# Fitting a nanobody to the amidase AmpD

A phenylalanine on a helix of AmpD offers its ring to two different loops of the nanobody examined here. Around it lies a hydrophobic patch, bordered by loops rich in charged residues. AmpD, our target, is a bacterial 1,6-anhydro-N-acetylmuramyl-L-alanine amidase involved in cell wall recycling. Nothing here is measured: every structure and outcome is a prediction.

Target sequence: MTESHFRIENGYLCGVEFCHSPNQDERPKNTSPRLIVIHSISLPPGEFGGSGVRRLFMNELDFNEHPFYSQIKGLKVSSHFFIDRHGEIIQFVSCLKRGWHAGESTWRGEPNCNNYSIGIELEGTETGIFEVDQYASLKKLCVALVDCYPIEAALGHSHIAIPKGRKQDPGANFDWSELSSLGGIDTPR

Starting nanobody: DVQLVESGGGLVQPGGSLRLSCAASGFTFKIFNMGWFRQAPGKEREFIGAISKSGGSTFYAVSVKGRFTISRDNSKNTLYLQMNSLRPEDTAVYYCAAAPPFGGEGDEYNYWGQGTLVTVSS

Folding the sequences together gives this model.
Amino acid sequence: MTESHFRIENGYLCGVEFCHSPNQDERPKNTSPRLIVIHSISLPPGEFGGSGVRRLFMNELDFNEHPFYSQIKGLKVSSHFFIDRHGEIIQFVSCLKRGWHAGESTWRGEPNCNNYSIGIELEGTETGIFEVDQYASLKKLCVALVDCYPIEAALGHSHIAIPKGRKQDPGANFDWSELSSLGGIDTPR
Amino acid sequence: DVQLVESGGGLVQPGGSLRLSCAASGFTFKIFNMGWFRQAPGKEREFIGAISKSGGSTFYAVSVKGRFTISRDNSKNTLYLQMNSLRPEDTAVYYCAAAPPFGGEGDEYNYWGQGTLVTVSS
Repeated sequence: MTESHFRIENGYLCGVEFCHSPNQDERPKNTSPRLIVIHSISLPPGEFGGSGVRRLFMNELDFNEHPFYSQIKGLKVSSHFFIDRHGEIIQFVSCLKRGWHAGESTWRGEPNCNNYSIGIELEGTETGIFEVDQYASLKKLCVALVDCYPIEAALGHSHIAIPKGRKQDPGANFDWSELSSLGGIDTPR
Repeated sequence: DVQLVESGGGLVQPGGSLRLSCAASGFTFKIFNMGWFRQAPGKEREFIGAISKSGGSTFYAVSVKGRFTISRDNSKNTLYLQMNSLRPEDTAVYYCAAAPPFGGEGDEYNYWGQGTLVTVSS
């Protein structure tokens, strides 16, 4: 079956839902995305299919809805993209803007990975496996990003976070070989 | 209410050992990555090591690697620091800290203990 192409215009992925996250700001002047950072997330933890991740990135969590939500009260985070268990994509931040996903981080000796990266959250857990439809959507998205921006690498949050060990996502069961067809892009293993 | 309570500090001679505990309550301990920090008098707080939420991965600052061991017991909501071959420069207040499973701006250790004093002197 022939895969359809994703298209990015002015930092927005065409044909997907866009939810403007308040948890963003400007990239430093003359800074383009060079790095893709893969994450995993589920809200409530270990549960799929709800609106928890959307509401987190929109500052709309109801802290009475689940005991875990009060434990992250005041957290301001986002990613550029979220891919659910069915491979459906929501975009929260323009690729030209800085999403708040990496935290304290470094890559090739360069700090502050939020400044020059694209964050992609996969619905899942750090110990589970990801769905075939998630990988299919992720690959198409990464192709579009590589075509539009000077992407040099795709890494996990765990590979860039400092201090080492602060983050474990996307986890050991994420299959980096699914991204091996991206020409000119460094990937783990 | 979130609490992290360190215990096990005290006076020890150089070359001695201590085991610190950090009892956690009021949050879902098993989904947080944990860290140990210390602060000597007049100095900035220093990262000394971290452990993943599962306990499967540990990381240590160069100053303590090979001498300190971090572990956790998720069934008891407790973080541990085994300190061996203690030196006078290890004298500090030791803190445990918890990081939520998400990224964001800056350092994301958002829960901290009150600290326990470790004094290494002859």

Numbering runs sequentially along each chain, with no antibody scheme. That phenylalanine is the target's F68, and at the start it meets the binder's I31 and F32 from CDR1 and P101 and F102 from CDR3. CDR2 lies mainly along the target loop from P163 to Q168. Each trial makes one or more replacements in the reference, meaning the best design so far, and is compared with it.

1. Would G104→I with Y109→V be a step backward for this binder? Yes, predicted binding worsens, and the reference stays. In CDR3, G104 forms a backbone-to-backbone hydrogen bond with the target's G103, while Y109 rests against the target's P163 and R166. The variant cannot be placed reliably, so its contacts are unknown, and neither replacement can be blamed alone.

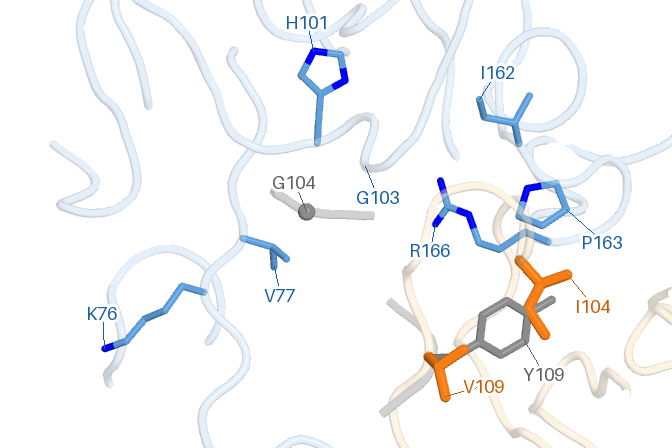
G104→I and Y109→V laid onto the earlier design's pose near target V77, G103, P163 and R166, with old side chains gray, new ones orange and target residues blue. The close-ups each come from a single predicted structure, whose polar contacts are dashed; the description keeps to bonds found in a majority of the models.

2. Is I31→Y a gain, a loss or neutral for binding? A predicted gain, and this variant becomes the reference. The CDR1 isoleucine touches the target's P45 and F68; tyrosine keeps both and reaches H66. Elsewhere, the binder's G104 gains a backbone hydrogen bond to target N114, and its N33 stops leaning on target R166. Tyrosine may fit this surface better than isoleucine, which branches close to the backbone.

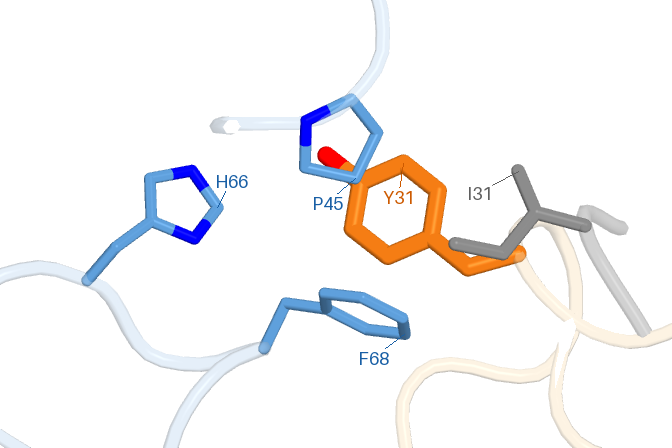
I31→Y beside target P45, H66 and F68.

3. Does K53→Q cost us anything in binding? No, predicted binding holds, and the reference keeps lysine. In this comparison, both side chains only graze the target's E126 from CDR2, which suggests that the positive charge contributes little.

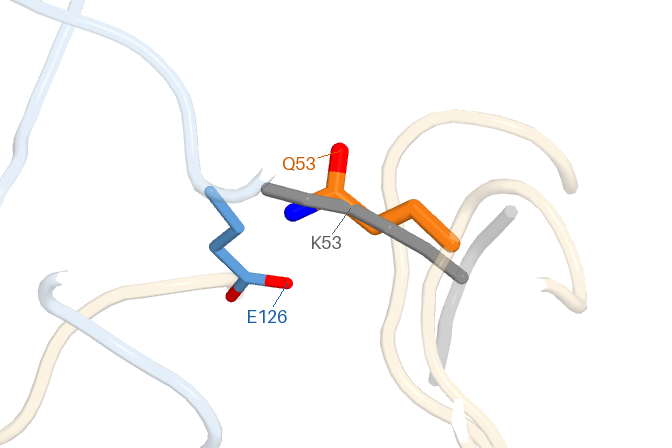
K53→Q beside target E126.

4. Would F102→N with G104→Y set the binder back? Yes, predicted binding is far worse, and both are dropped. F102 nestles among the target's I41, L43, L56, F68, I72 and L75, and G104 bonds to the target through its backbone. No trustworthy placement emerges for the variant. A polar side chain in the hydrophobic pocket and a bulky ring in place of glycine are both plausible causes.

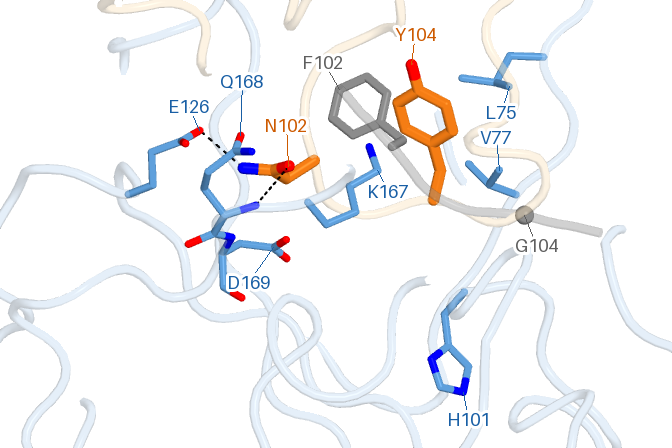
F102→N and G104→Y with target L75, V77, H101 and K167.

5. Where does F102→Y fall: gain, loss or neutral? Neutral in the prediction, so phenylalanine stays. Tyrosine retains most of the pocket contacts, giving up target L56 and adding a hydrogen bond to the backbone of target S42. The binder's Y31 also loses touch with target H66. The pocket appears to accept either aromatic ring, with no net reward for the hydroxyl.

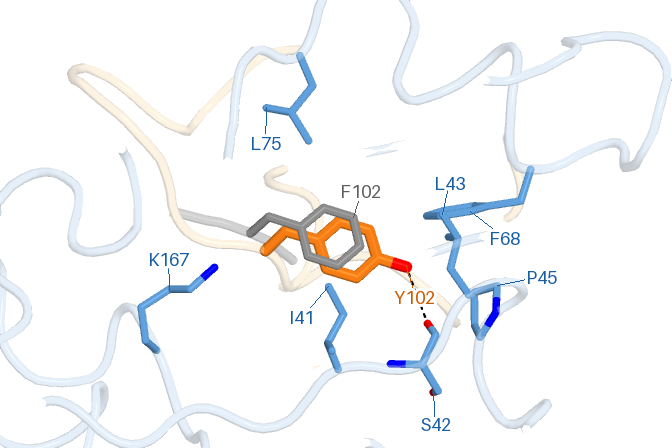
F102→Y among target I41, S42, L43, F68 and L75.

6. Is there a binding cost to S52→T? None is predicted, but with no gain either, serine stays. Both residues sit against the target's Q168, so the extra methyl group in CDR2 seems merely tolerated. The contact between binder Y31 and target H66 again disappears without penalty, making it a doubtful explanation for trial 2.

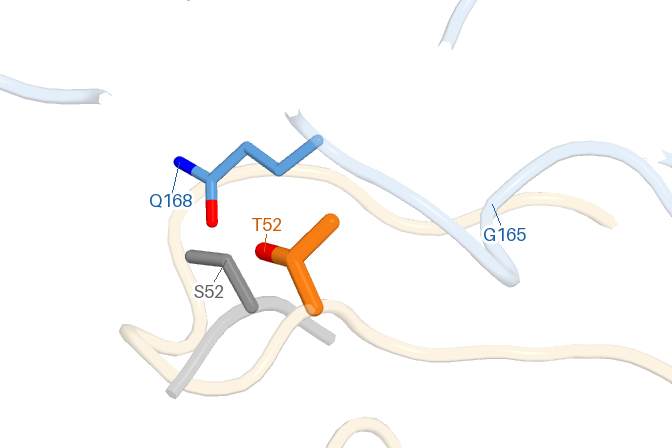
S52→T near target G165 and Q168.

7. Would E108→D be a step backward? No, the prediction is more like standing still, and the reference is unchanged. This CDR3 glutamate lies against the target's G103 and R166 and forms a salt bridge with the arginine. The shorter aspartate only brushes target E104 and R166. The contacts do not explain why losing the bridge matters so little.

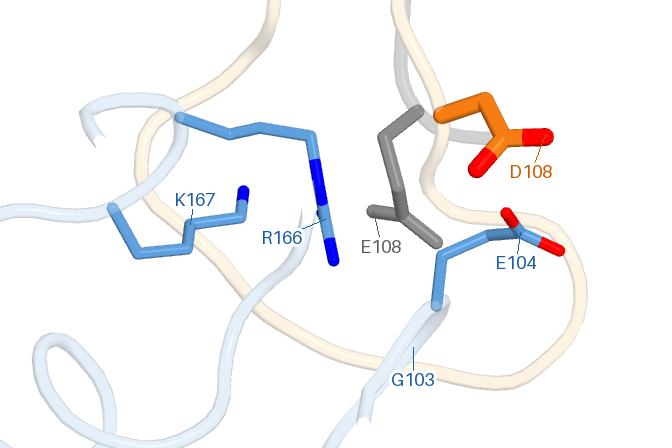
E108→D near target G103, E104 and R166.

8. Does G103→P in the binder count as a gain, a loss or neutral? A predicted loss, so it is set aside. This CDR3 glycine sits loosely among target residues including W100, H101, H157 and K167. Proline presses against H101, and the neighbouring binder G104 loses its hydrogen bond to target N114. Proline's ring restricts the backbone and may bend the loop out of its preferred shape.

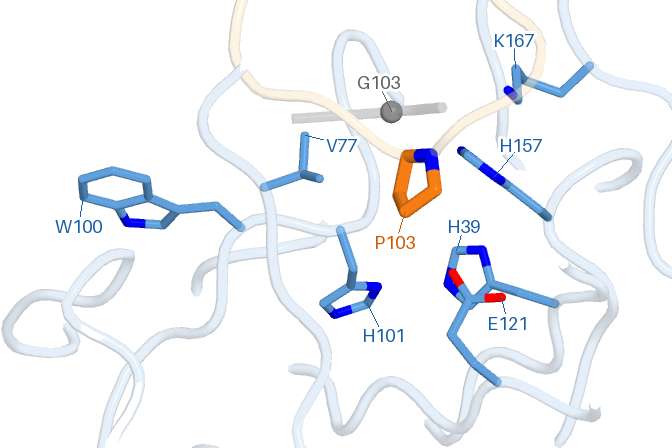
Binder G103→P among target W100, H101, H157 and K167.

9. Do we give up any binding with F59→I? No, modelled binding holds, and the reference keeps F59. Isoleucine covers the same target residues, K164 and G165, although binder Y31 slips away from target H66. This CDR2 position does not seem to need an aromatic ring.

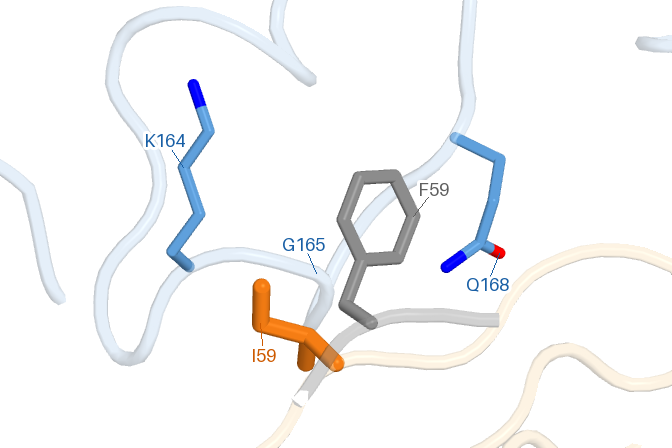
F59→I beside target K164 and G165.

10. Would F102→I with G104→S move the design backward? Yes, predicted binding worsens, and neither is kept. Isoleucine holds on to the target's L56, F68 and L75 and adds V77, but misses I41, L43 and I72. Serine keeps the backbone bond to target G103 and touches L75, but loses the bond to N114. A poorly filled pocket, a disturbed loop or both could be responsible.

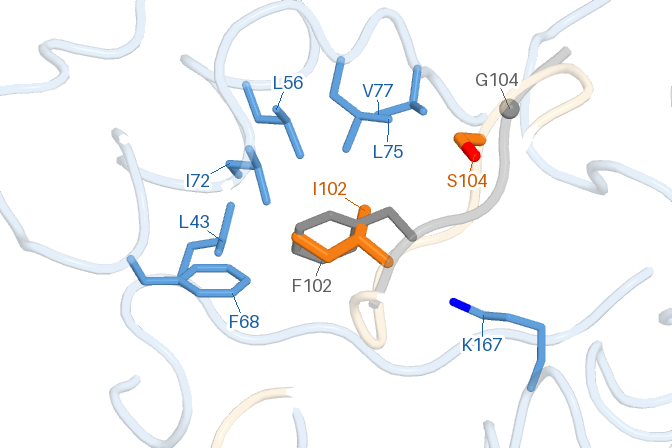
F102→I and G104→S with target L43, L56, F68, I72, L75 and V77.

11. Is F59→S a gain, a loss or neither? Neither, as computed, so the reference stands. Serine still meets the target's K164 and G165 and adds a hydrogen bond to the K164 backbone. Binder S57 settles against target Q168, while binder Y31 leaves target H66. The new contacts may offset the missing ring, or position 59 may simply be undemanding.

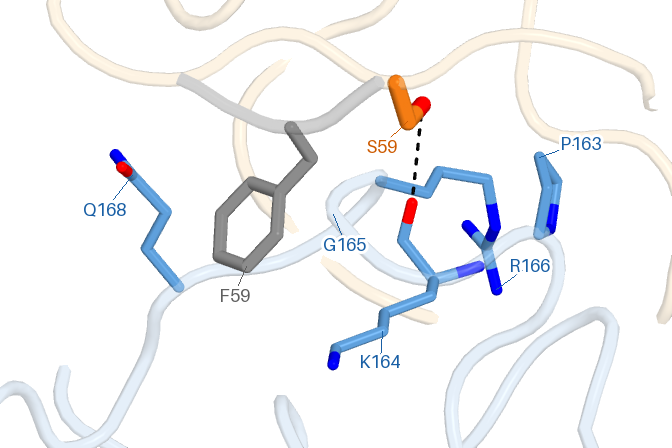
F59→S along target K164, G165 and Q168.

12. Does pairing S52→T with P100→I cost any binding? No, predicted binding is about the same, and the pair is not carried forward. Threonine touches target Q168 as serine does. In CDR3, isoleucine preserves proline's backbone hydrogen bond to target K167 and reaches I72 and L75, while binder Y31 loses target H66. Extra hydrophobic contact does not automatically improve a design.

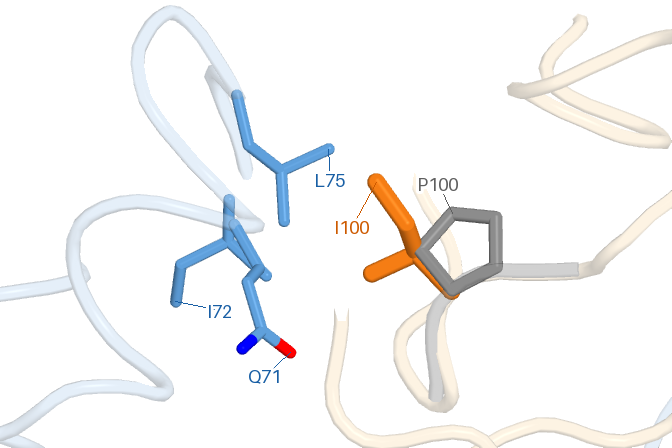
P100→I near target Q71, I72 and L75.

13. Would G103→D with N110→Y be a step backward for the binder? No, it is a predicted step forward, and both enter the reference. Where glycine sits loosely, aspartate fits against the target's A102, G103, H157 and K167, with a hydrogen bond to H157 and a salt bridge to R166. N110 has no steady partner, whereas tyrosine meets target I72 and bonds to the K73 backbone. The binder's P100 and F102 lose their backbone bonds to target K167. An acid plausibly suits these basic surroundings, but the credit belongs to the pair.

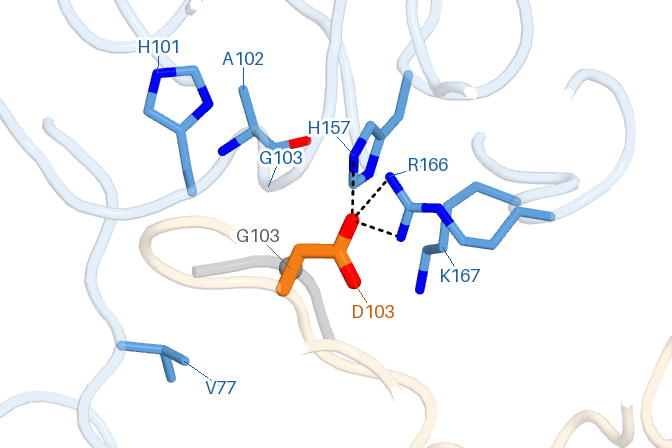
Binder G103→D among target A102, G103, H157, R166 and K167.

14. How does A99→F come out: gain, loss or neutral? A large predicted gain, giving a new reference. Alanine at the start of CDR3 makes no lasting target contact, but phenylalanine reaches the target's R166. Binder Y110 now also lies against R166, giving up its bond to target K73, and binder A50 meets target G165. Aromatic rings pair well with arginine's flat, positively charged end, which may explain the improvement.

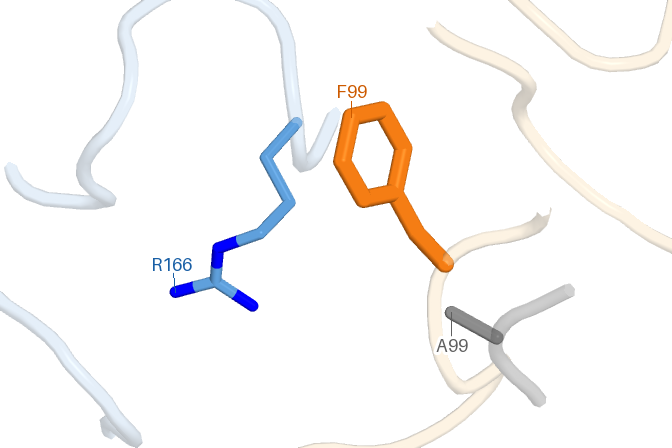
A99→F beside target R166.

15. Does S57→T take anything away from binding? No, it is expected to hold steady, and serine remains. Threonine turns a glancing touch on the target's Q168 into firmer contact. As at position 52, a little more CDR2 bulk beside this glutamine brings no evident benefit.

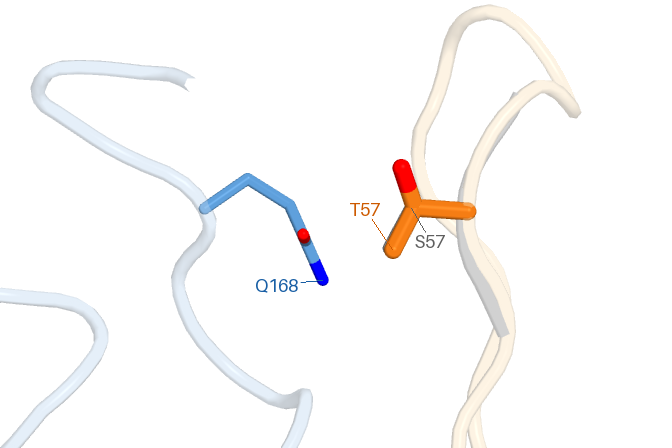
S57→T beside target Q168.

16. Would Y31→L be a setback? No, predicted binding stays level, and the reference keeps tyrosine. Both side chains rest on the target's P45 and F68, so a ring appears unnecessary in this design. Isoleucine touches those residues too, yet ranks below tyrosine in trial 2. Side-chain shape may matter, but the contacts do not settle it.

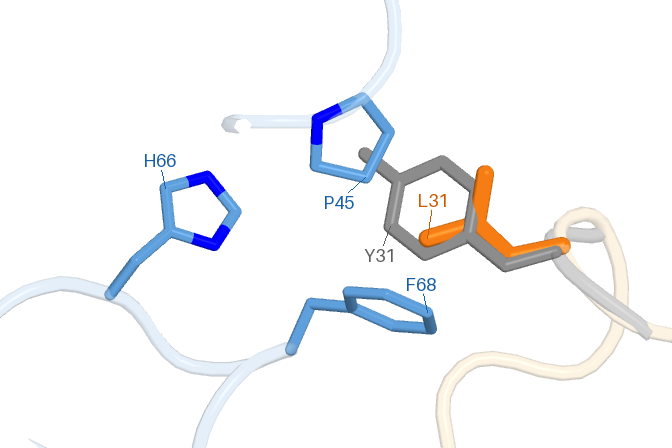
Y31→L beside target P45, H66 and F68.

17. Is G104→I on its own a gain, a loss or neutral? A large predicted loss, so glycine stays. Isoleucine touches target L75 but forfeits the backbone hydrogen bonds to target G103 and N114. Binder F32 and E105 also come away from target F68 and W100, respectively. New contacts, including a salt bridge from binder D103 to target K167, do not compensate. Glycine probably allows a close approach or backbone shape that isoleucine cannot match.

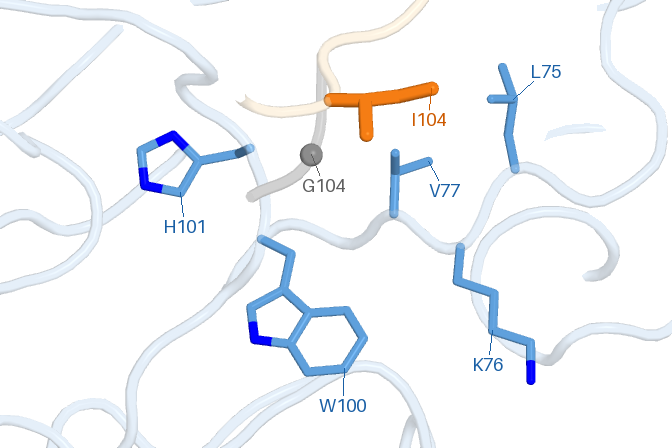
G104→I near target L75, V77, W100 and H101.

18. Does E105→F cost us anything? Yes, predicted binding weakens, and the reference is unchanged. This CDR3 glutamate forms a salt bridge with the target's R98 and touches W100, though it sits near the like-charged D25. Phenylalanine keeps the W100 contact and gains a backbone bond to target K76, but has no salt bridge. Binder F32 also loses target F68, binder D103 loses target K167, and binder G104 loses its bond to target G103. The charge pair may help hold the loop in place.

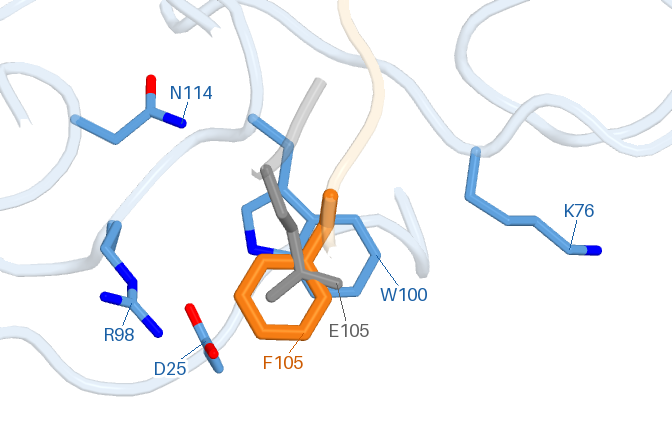
E105→F among target D25, K76, R98 and W100.

The best design overall is the reference from trial 14, carrying I31→Y, A99→F, G103→D and N110→Y. It is predicted to bind far better than the start, and its interface is modelled with confidence.

Final nanobody: DVQLVESGGGLVQPGGSLRLSCAASGFTFKYFNMGWFRQAPGKEREFIGAISKSGGSTFYAVSVKGRFTISRDNSKNTLYLQMNSLRPEDTAVYYCAAFPPFDGEGDEYYYWGQGTLVTVSS

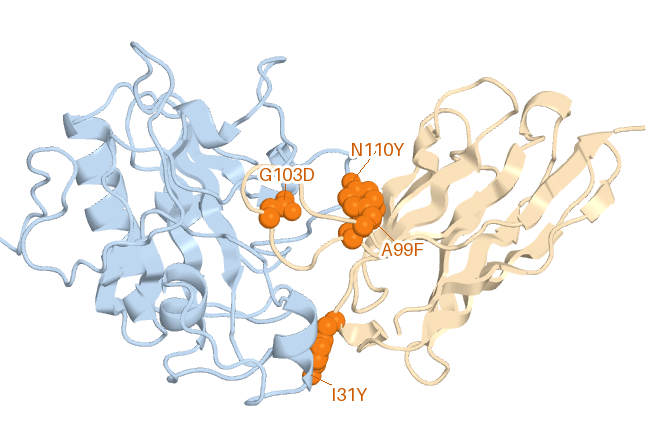
The final complex, with the target pale blue, the binder pale orange and side chains that differ from the start as orange spheres.

Against this target, the predictions favor an interface carried by CDR3. They favor an aromatic ring at binder position 102, in the pocket around target F68, and phenylalanine at 99, against target R166. Aspartate at 103 and tyrosine at 110 are favored as a pair, and both end up touching that same arginine. Position 104 does best as glycine, with its backbone bonded to the target, and 105 as glutamate, facing target R98.

In CDR1, tyrosine or leucine at 31 suits the target's P45 and F68. The binder's CDR2 positions 52, 53, 57 and 59 accept the replacements tried with little predicted effect. The changes to avoid lie in the middle of CDR3: proline at 103, bulk at 104, trading the acid at 105 for a hydrophobic ring, and probably removing the ring at 102, although that is tested only alongside replacements at 104.